The target is a plasmid stabilization system protein from Methanomicrobiales: MQIRIEDRAKEFIRGLPEKDRRIIGEHIEELIHHPHARWNIKRLKTKKPHWRMHISWKYTLFYSIDADMILIEKIMTIEQAHKKYGKI

The starting design is a 91-residue minibinder: SLARRLLREAIRLIRAASDVAELQRVPSRVFQRRMGDADEEEAAAEEARESPRARRFRRVMERILDVYDPDEAYRVLDRLWRLQQRLKAQQ

A model of the two together, with the target as the first chain:
């Protein structure tokens, strides 16, 4: 499994405190080992398979898996995710 | 302390379960309900079918989320999940 991070997700991470950047990086790295089976991951009801991972009660990370690649598409706060997508 | 006793009880329940599947979905369900993400009808149906051990484990997990600092509670959930994965690999 390989990780690719889209630019908008990179920009979001770059704007975070160092502690939060480190925590998010650790969770992204864990996806290599457990791409969809962790307790904080949920499969989204979309035509193409997508998942979200909640990180440290603060962030929601959205990603997809294509063959052996994990694509990190966007990251936002959990509050933003609930406001934009509702119950996810 | 109460926090430590709850963690020890959670670990004890995980180690006592002969079937990993018995407790496997409990942490994610408790987390999803706390976040407001749960499908409440599905969660209620799962809870209605819980074994006594799974019900006790769920109650312990709920109390852990109440007693621990939010950051520490998150780390406890992850620690317990990793324990479940290790035990699953041994079966």

The site on the target includes two loop tryptophans, Trp39 and Trp57, the histidines His27, His54 and His82, and basic residues such as Arg38, Lys42 and Arg52. The structures and binding effects described here may be plausible, but they are computed, not measured. Each variant is made from and compared with the template, the best design so far.

Binder Leu77, in helix 5, rests against target Trp39. What does Leu77Asp do?

Prediction: The variant is far less likely to bind, by the model, and has no reliable pose. A carboxylate is probably a poor replacement for hydrocarbon against the indole ring.

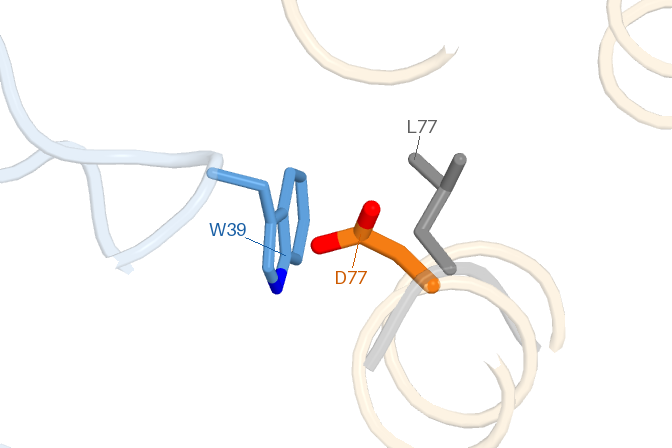
Leu77Asp overlaid on the template's pose, with the old side chain gray, the new one orange and target Trp39 blue. These views use one predicted model apiece and draw its polar contacts as dashes; the discussion ignores those that don't recur across predictions.

Binder Ser28 touches target Trp39, while the binder's loop residue Asp37 forms a salt bridge with target Arg52 and hydrogen bonds with Lys42, His54 and His82. How do Ser28Ile and Asp37His fare together?

Prediction: Binding becomes much less likely in the model. Ile28 still meets target Trp39, but His37 merely lies against His54 and His82. The lost salt bridge is a plausible cause, though neither substitution is tested alone.

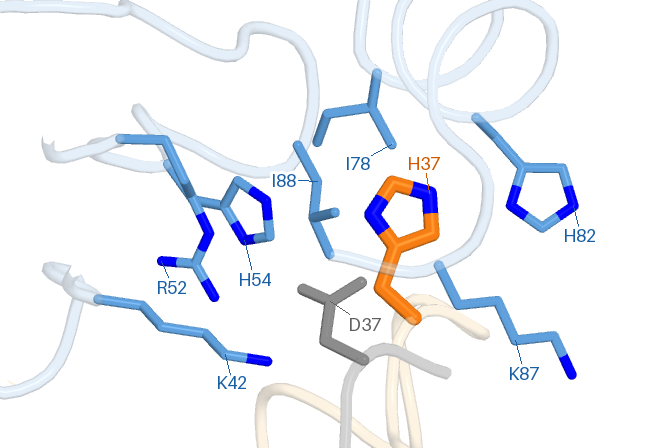
Asp37His among target Lys42, Arg52, His54 and His82.

Binder Ala38, in a loop, grazes target Lys87, and Leu77 contacts target Trp39. What follows from Ala38Glu with Leu77Phe?

Prediction: The model finds this variant about as likely to bind, and the template stays. Glu38 has no lasting partner, while Phe77 keeps the contact with target Trp39, which seems to tolerate another hydrophobic neighbor.

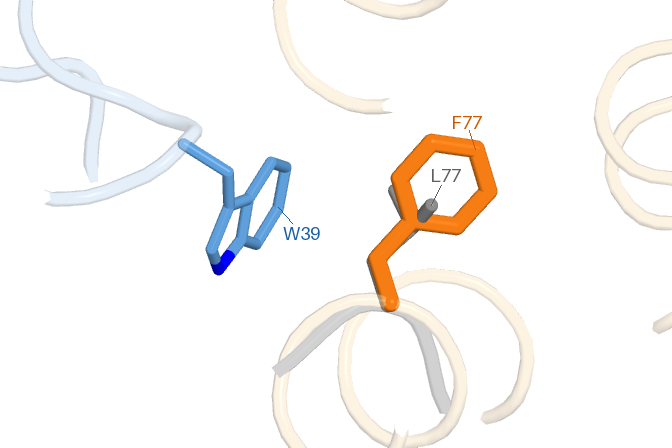
Leu77Phe beside target Trp39.

Binder Phe31, in helix 2, sits among target Trp39, Asn40, His54 and Trp57. Binder Asp78 pairs with target Arg38 and hydrogen-bonds to Trp39. What about Phe31Tyr plus Asp78Tyr?

Prediction: This pair is far less likely to bind, and the model cannot place it with confidence. Crowding at 31 or the exchange of a small acid for a large ring at 78 could be responsible.

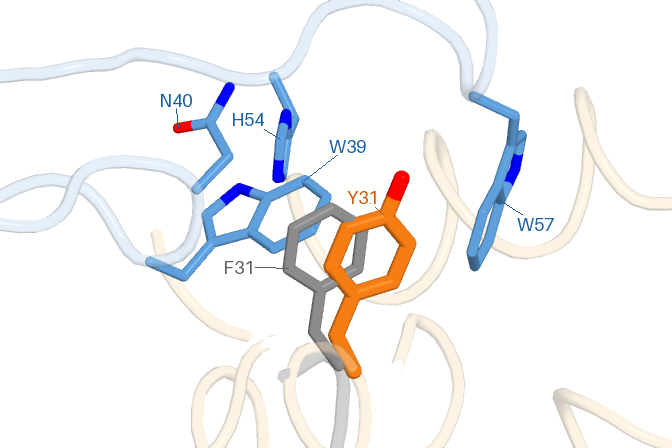
Phe31Tyr on the template's pose, with target Trp39, Asn40, His54 and Trp57.

Binder Tyr74, in helix 5, hydrogen-bonds to target His27, Asn40 and the His54 backbone, and touches Trp39, Ile55, Ser56 and Trp57. How does Tyr74Glu compare?

Prediction: It is more likely to bind, by the model, and becomes the template. Glu74 keeps only the hydrogen bond to target His27 and the Trp39 contact. Binder Pro70 and Trp81 gain packing against target Trp57 and Ala37, respectively, so removing the bulky ring may let the helix settle better.

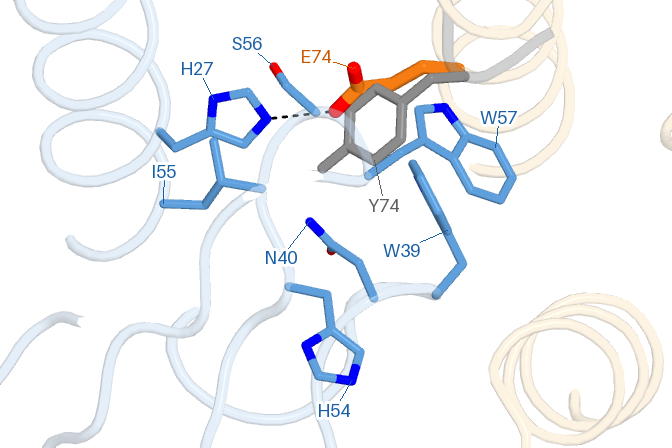
Tyr74Glu with target His27, Trp39, Ser56 and Trp57.

Binder Leu77 still leans on target Trp39. What is the effect of Leu77Met?

Prediction: The modelled likelihood of binding rises, and Met77 is carried forward. It touches the same tryptophan, while binder Glu74 gains a hydrogen bond to target Ser56. A flexible, unbranched side chain may fit the ring more comfortably.

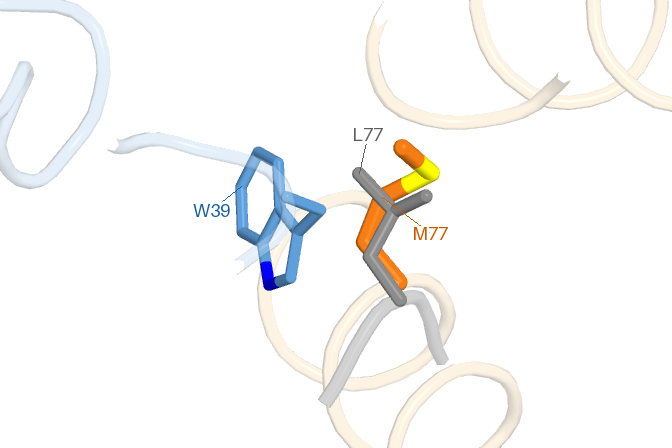
Leu77Met next to target Trp39.

Binder Asp78, in helix 5, makes a salt bridge to target Arg38 and a hydrogen bond to Trp39. What happens with Asp78Asn?

Prediction: Binding is about equally likely in the model, so Asp78 stays. The amide hydrogen-bonds to both target residues, suggesting that the charge is dispensable here.

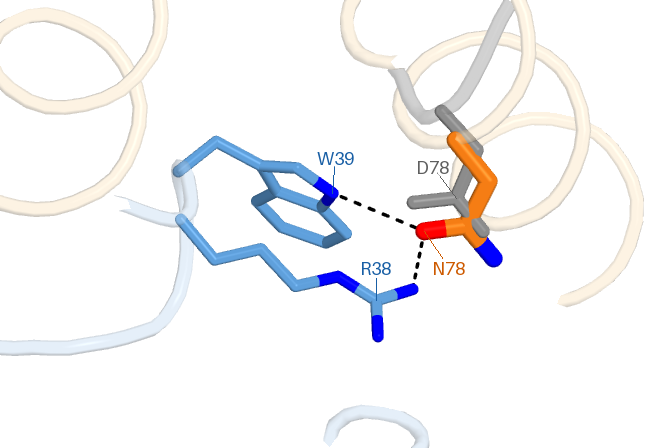
Asp78Asn with target Arg38 and Trp39.

Binder Phe31 contacts both target tryptophans, whereas Ala73 in helix 5 only brushes target Trp57. What do Phe31Asn and Ala73Ile do together?

Prediction: The model rates the variant far less likely to bind and finds no dependable placement. Lost aromatic packing at 31 or added bulk at 73 might explain it.

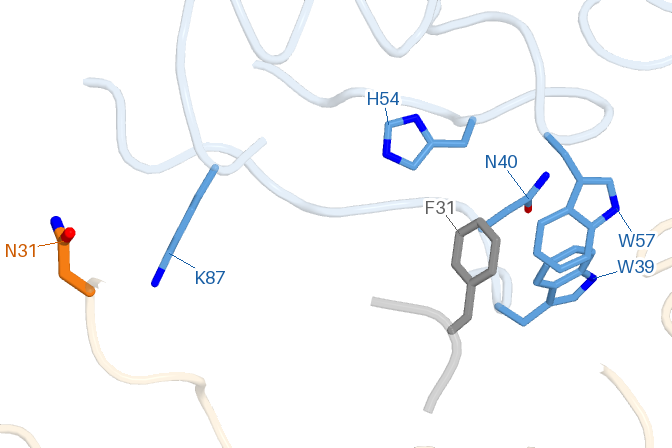
Phe31Asn on the template's pose, near target Trp39, Asn40, His54 and Trp57.

Binder Asp37 pairs with target Arg52 and lies near Lys42 and Lys87. How does Asp37Lys fare?

Prediction: By the model, it is much less likely to bind. Lys37 touches target Ile78 and His82 but makes none of the aspartate's polar bonds, and binder Asp39 loses its salt bridge to target Lys45. This basic patch probably repels another positive charge.

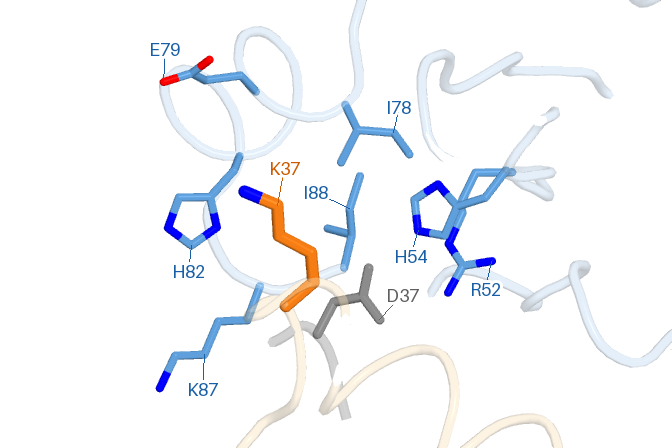
Asp37Lys among target Arg52, His54, Ile78 and His82.

Binder Phe31 reaches target Trp39, Asn40, His54 and Trp57, and binder Trp81, in helix 5, lies against target His34, Arg38 and Trp39. What comes of Phe31Leu with Trp81Phe?

Prediction: The computed chance of binding falls sharply. Leu31 misses target His54, while Phe81 keeps the old contacts and adds target Ala37. Both side chains shrink, and either could loosen the fit.

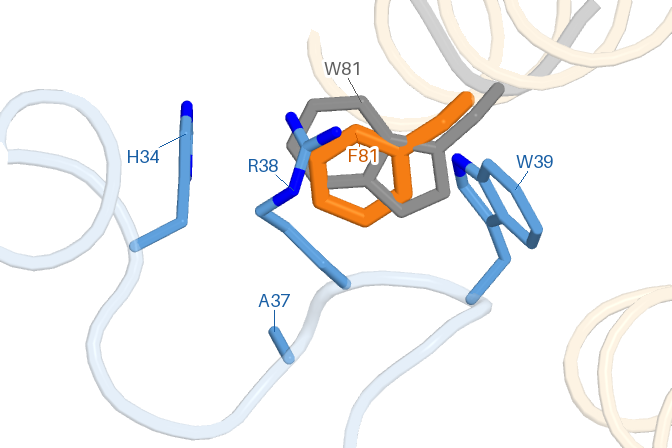
Trp81Phe with target His34, Ala37, Arg38 and Trp39.

Binder Pro70, in helix 5, touches target Trp57 and hydrogen-bonds to it through the backbone. Binder Phe31 meets the same tryptophan. What about Phe31Thr plus Pro70Met?

Prediction: Binding is far less likely, by the model, and the pose is uncertain. Threonine may be too small to replace the ring, or losing proline may alter the helix.

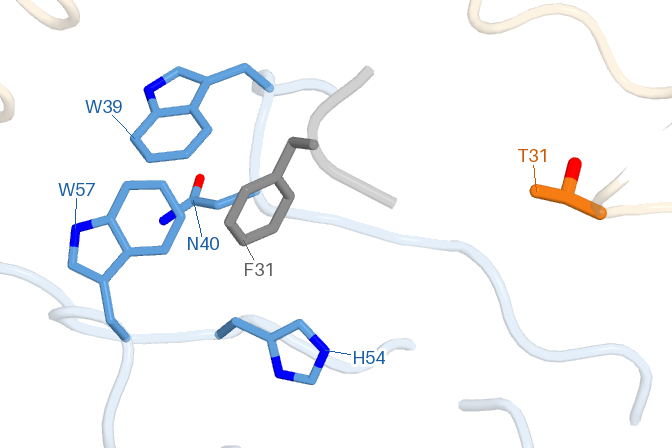
Phe31Thr on the template's pose, with target Trp39, Asn40, His54 and Trp57.

Binder Gln32, in helix 2, skims target Ile41, Lys42 and Arg52. What does Gln32Thr do?

Prediction: The model judges it less likely to bind. Thr32 still skims target Lys42 and Arg52, but binder Asp37 loses contact with target Lys87, and binder Glu74 its bond to the target's Ser56 backbone. The faint local contacts do not explain the decline.

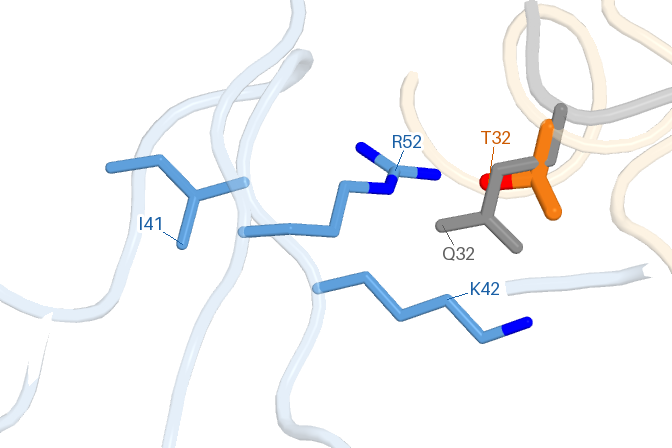
Gln32Thr near target Ile41, Lys42 and Arg52.

Binder Glu74 hydrogen-bonds to target His27 and Ser56 and touches Trp39. How does Glu74Asp compare?

Prediction: This variant is less likely to bind in the model. Asp74 holds target His27 and Trp39 but loses Ser56. With the charge unchanged, shorter reach is the probable cause.

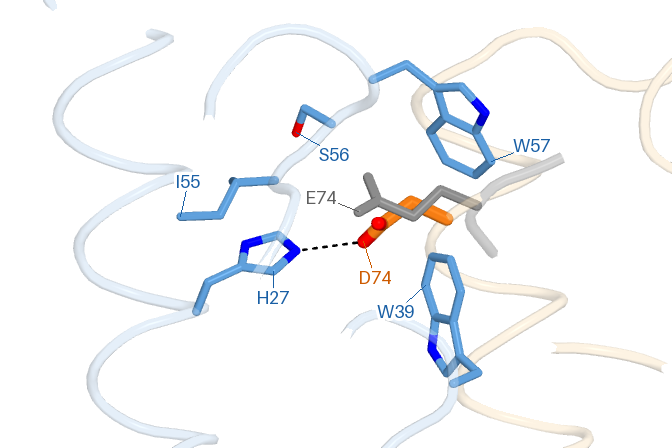
Glu74Asp with target His27, Trp39 and Ser56.

Starting from the same Glu74, bonded to target His27 and Ser56, what does Glu74Leu do?

Prediction: The modelled likelihood of binding hardly moves, and Glu74 stays. Leu74 makes no hydrogen bonds but nestles against target Trp39, Ser56 and Trp57. Nonpolar packing apparently makes up for the polar bonds.

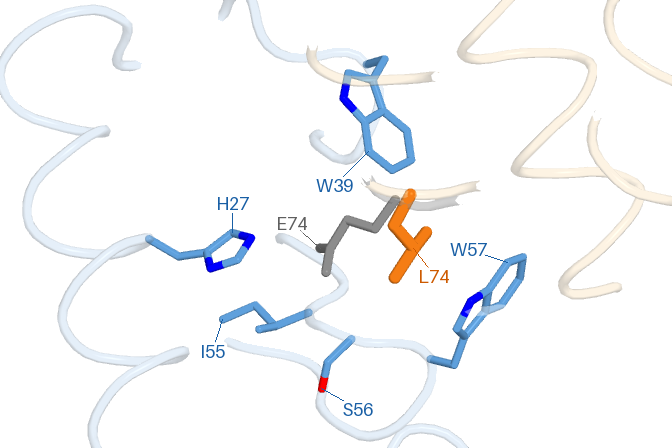
Glu74Leu with target His27, Trp39, Ser56 and Trp57.

Binder Asp37 engages target Arg52, Lys42, His54 and His82. What follows from the neutral substitution Asp37Gln?

Prediction: The variant is far less likely to bind, according to the model. Gln37 loses all these partners and touches only target Ile78. Avoiding a positive charge is evidently not enough, and the patch seems to need a short acid.

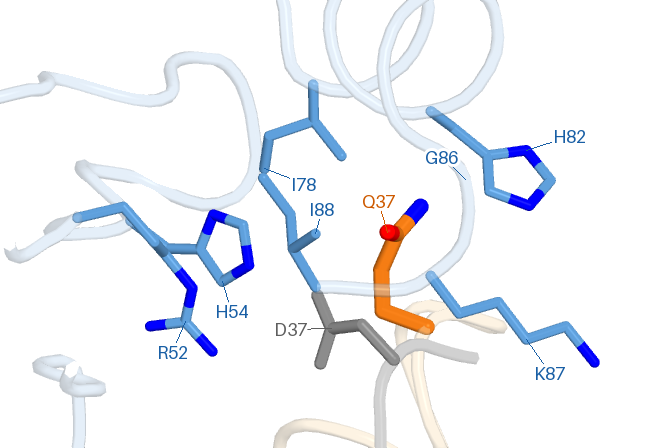
Asp37Gln among target Arg52, His54, Ile78 and His82.

In binder helix 2, Gln24 has no persistent target contact, and Phe31 sits among target Trp39, Asn40, His54 and Trp57. How do Gln24Glu and Phe31His fare together?

Prediction: The model makes this variant more likely to bind, and both substitutions enter the template. His31 gives up target Asn40 but keeps the other contacts and adds a hydrogen bond to His54. A compact polar ring plausibly suits this pocket. Glu24 has no steady partner, yet its charge could complement the basic site, so the credit cannot be assigned.

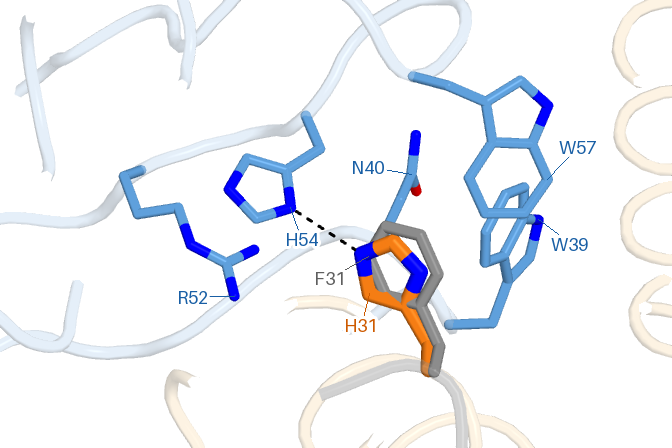
Phe31His with target Trp39, Asn40, His54 and Trp57.

Binder Glu74 now touches target Trp57 too, while still bonding to His27 and Ser56. What does Glu74Asp do in this template?

Prediction: Once again, binding is less likely by the model. Asp74 touches both target tryptophans but makes no hydrogen bonds, which also fits a side chain that is too short.

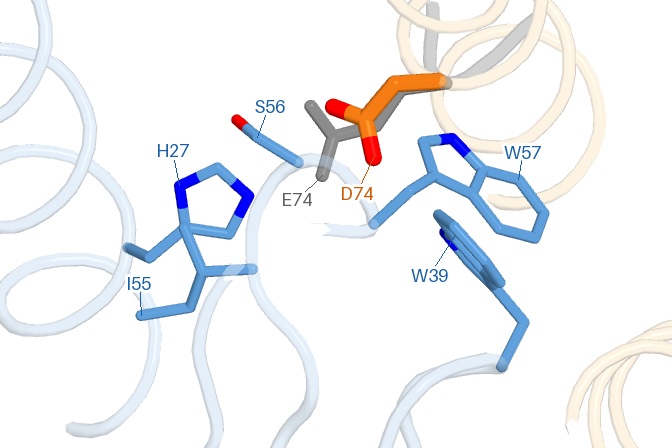
Glu74Asp near target His27, Trp39, Ser56 and Trp57.

Binder Met35, in helix 2, lies against target His54, Trp57 and Ile78. What is the effect of Met35Leu?

Prediction: The model finds it less likely to bind. Leu35 keeps the same partners, but binder His31, Asp37 and Asp39 lose polar bonds to target His54, Lys42 and Lys45, respectively. The branched side chain may nudge its neighbors out of position.

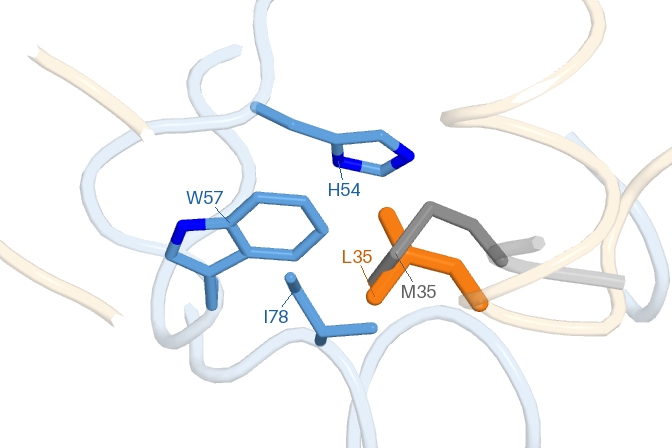
Met35Leu with target His54, Trp57 and Ile78.

The best design carries Gln24Glu, Phe31His, Tyr74Glu and Leu77Met. By the model, it has a confidently placed interface and is far more likely to bind than the start.

Its sequence is: SLARRLLREAIRLIRAASDVAELERVPSRVHQRRMGDADEEEAAAEEARESPRARRFRRVMERILDVYDPDEAERVMDRLWRLQQRLKAQQ

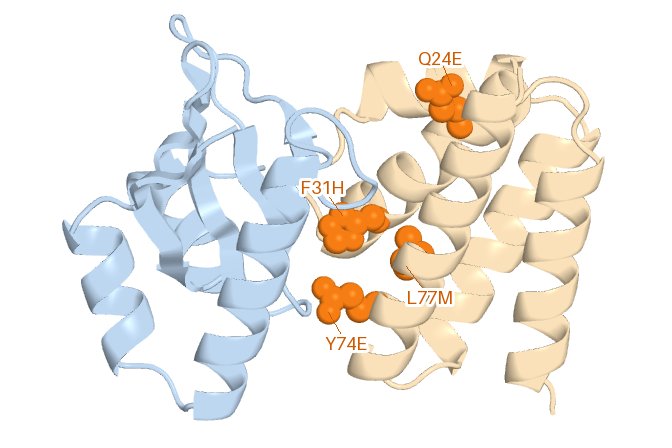
The final complex, with the target pale blue, the binder pale orange and side chains that differ from the start as orange spheres.

The predictions favor a binder that surrounds both target tryptophans. Binder Ser28, His31, Glu74, Met77 and Trp81 cover target Trp39, while binder His31, Met35, Leu65, Glu74 and the Pro70 backbone meet target Trp57. Flexible methionine is preferred over leucine at binder positions 35 and 77. Position 31 appears to suit a compact aromatic ring, though it is only ever changed alongside another residue. Position 74 does better with glutamate or leucine than with tyrosine or aspartate, and 78 accepts either aspartate or asparagine for hydrogen bonding.

They also favor acids facing the target's basic residues, most clearly binder Asp37 at target Arg52, with binder Asp39 and Asp71 pairing with target Lys45 and Lys19. The changes to avoid in the binder are replacing Asp37, putting aspartate at 74 or 77, and introducing threonine at 32 or leucine at 35.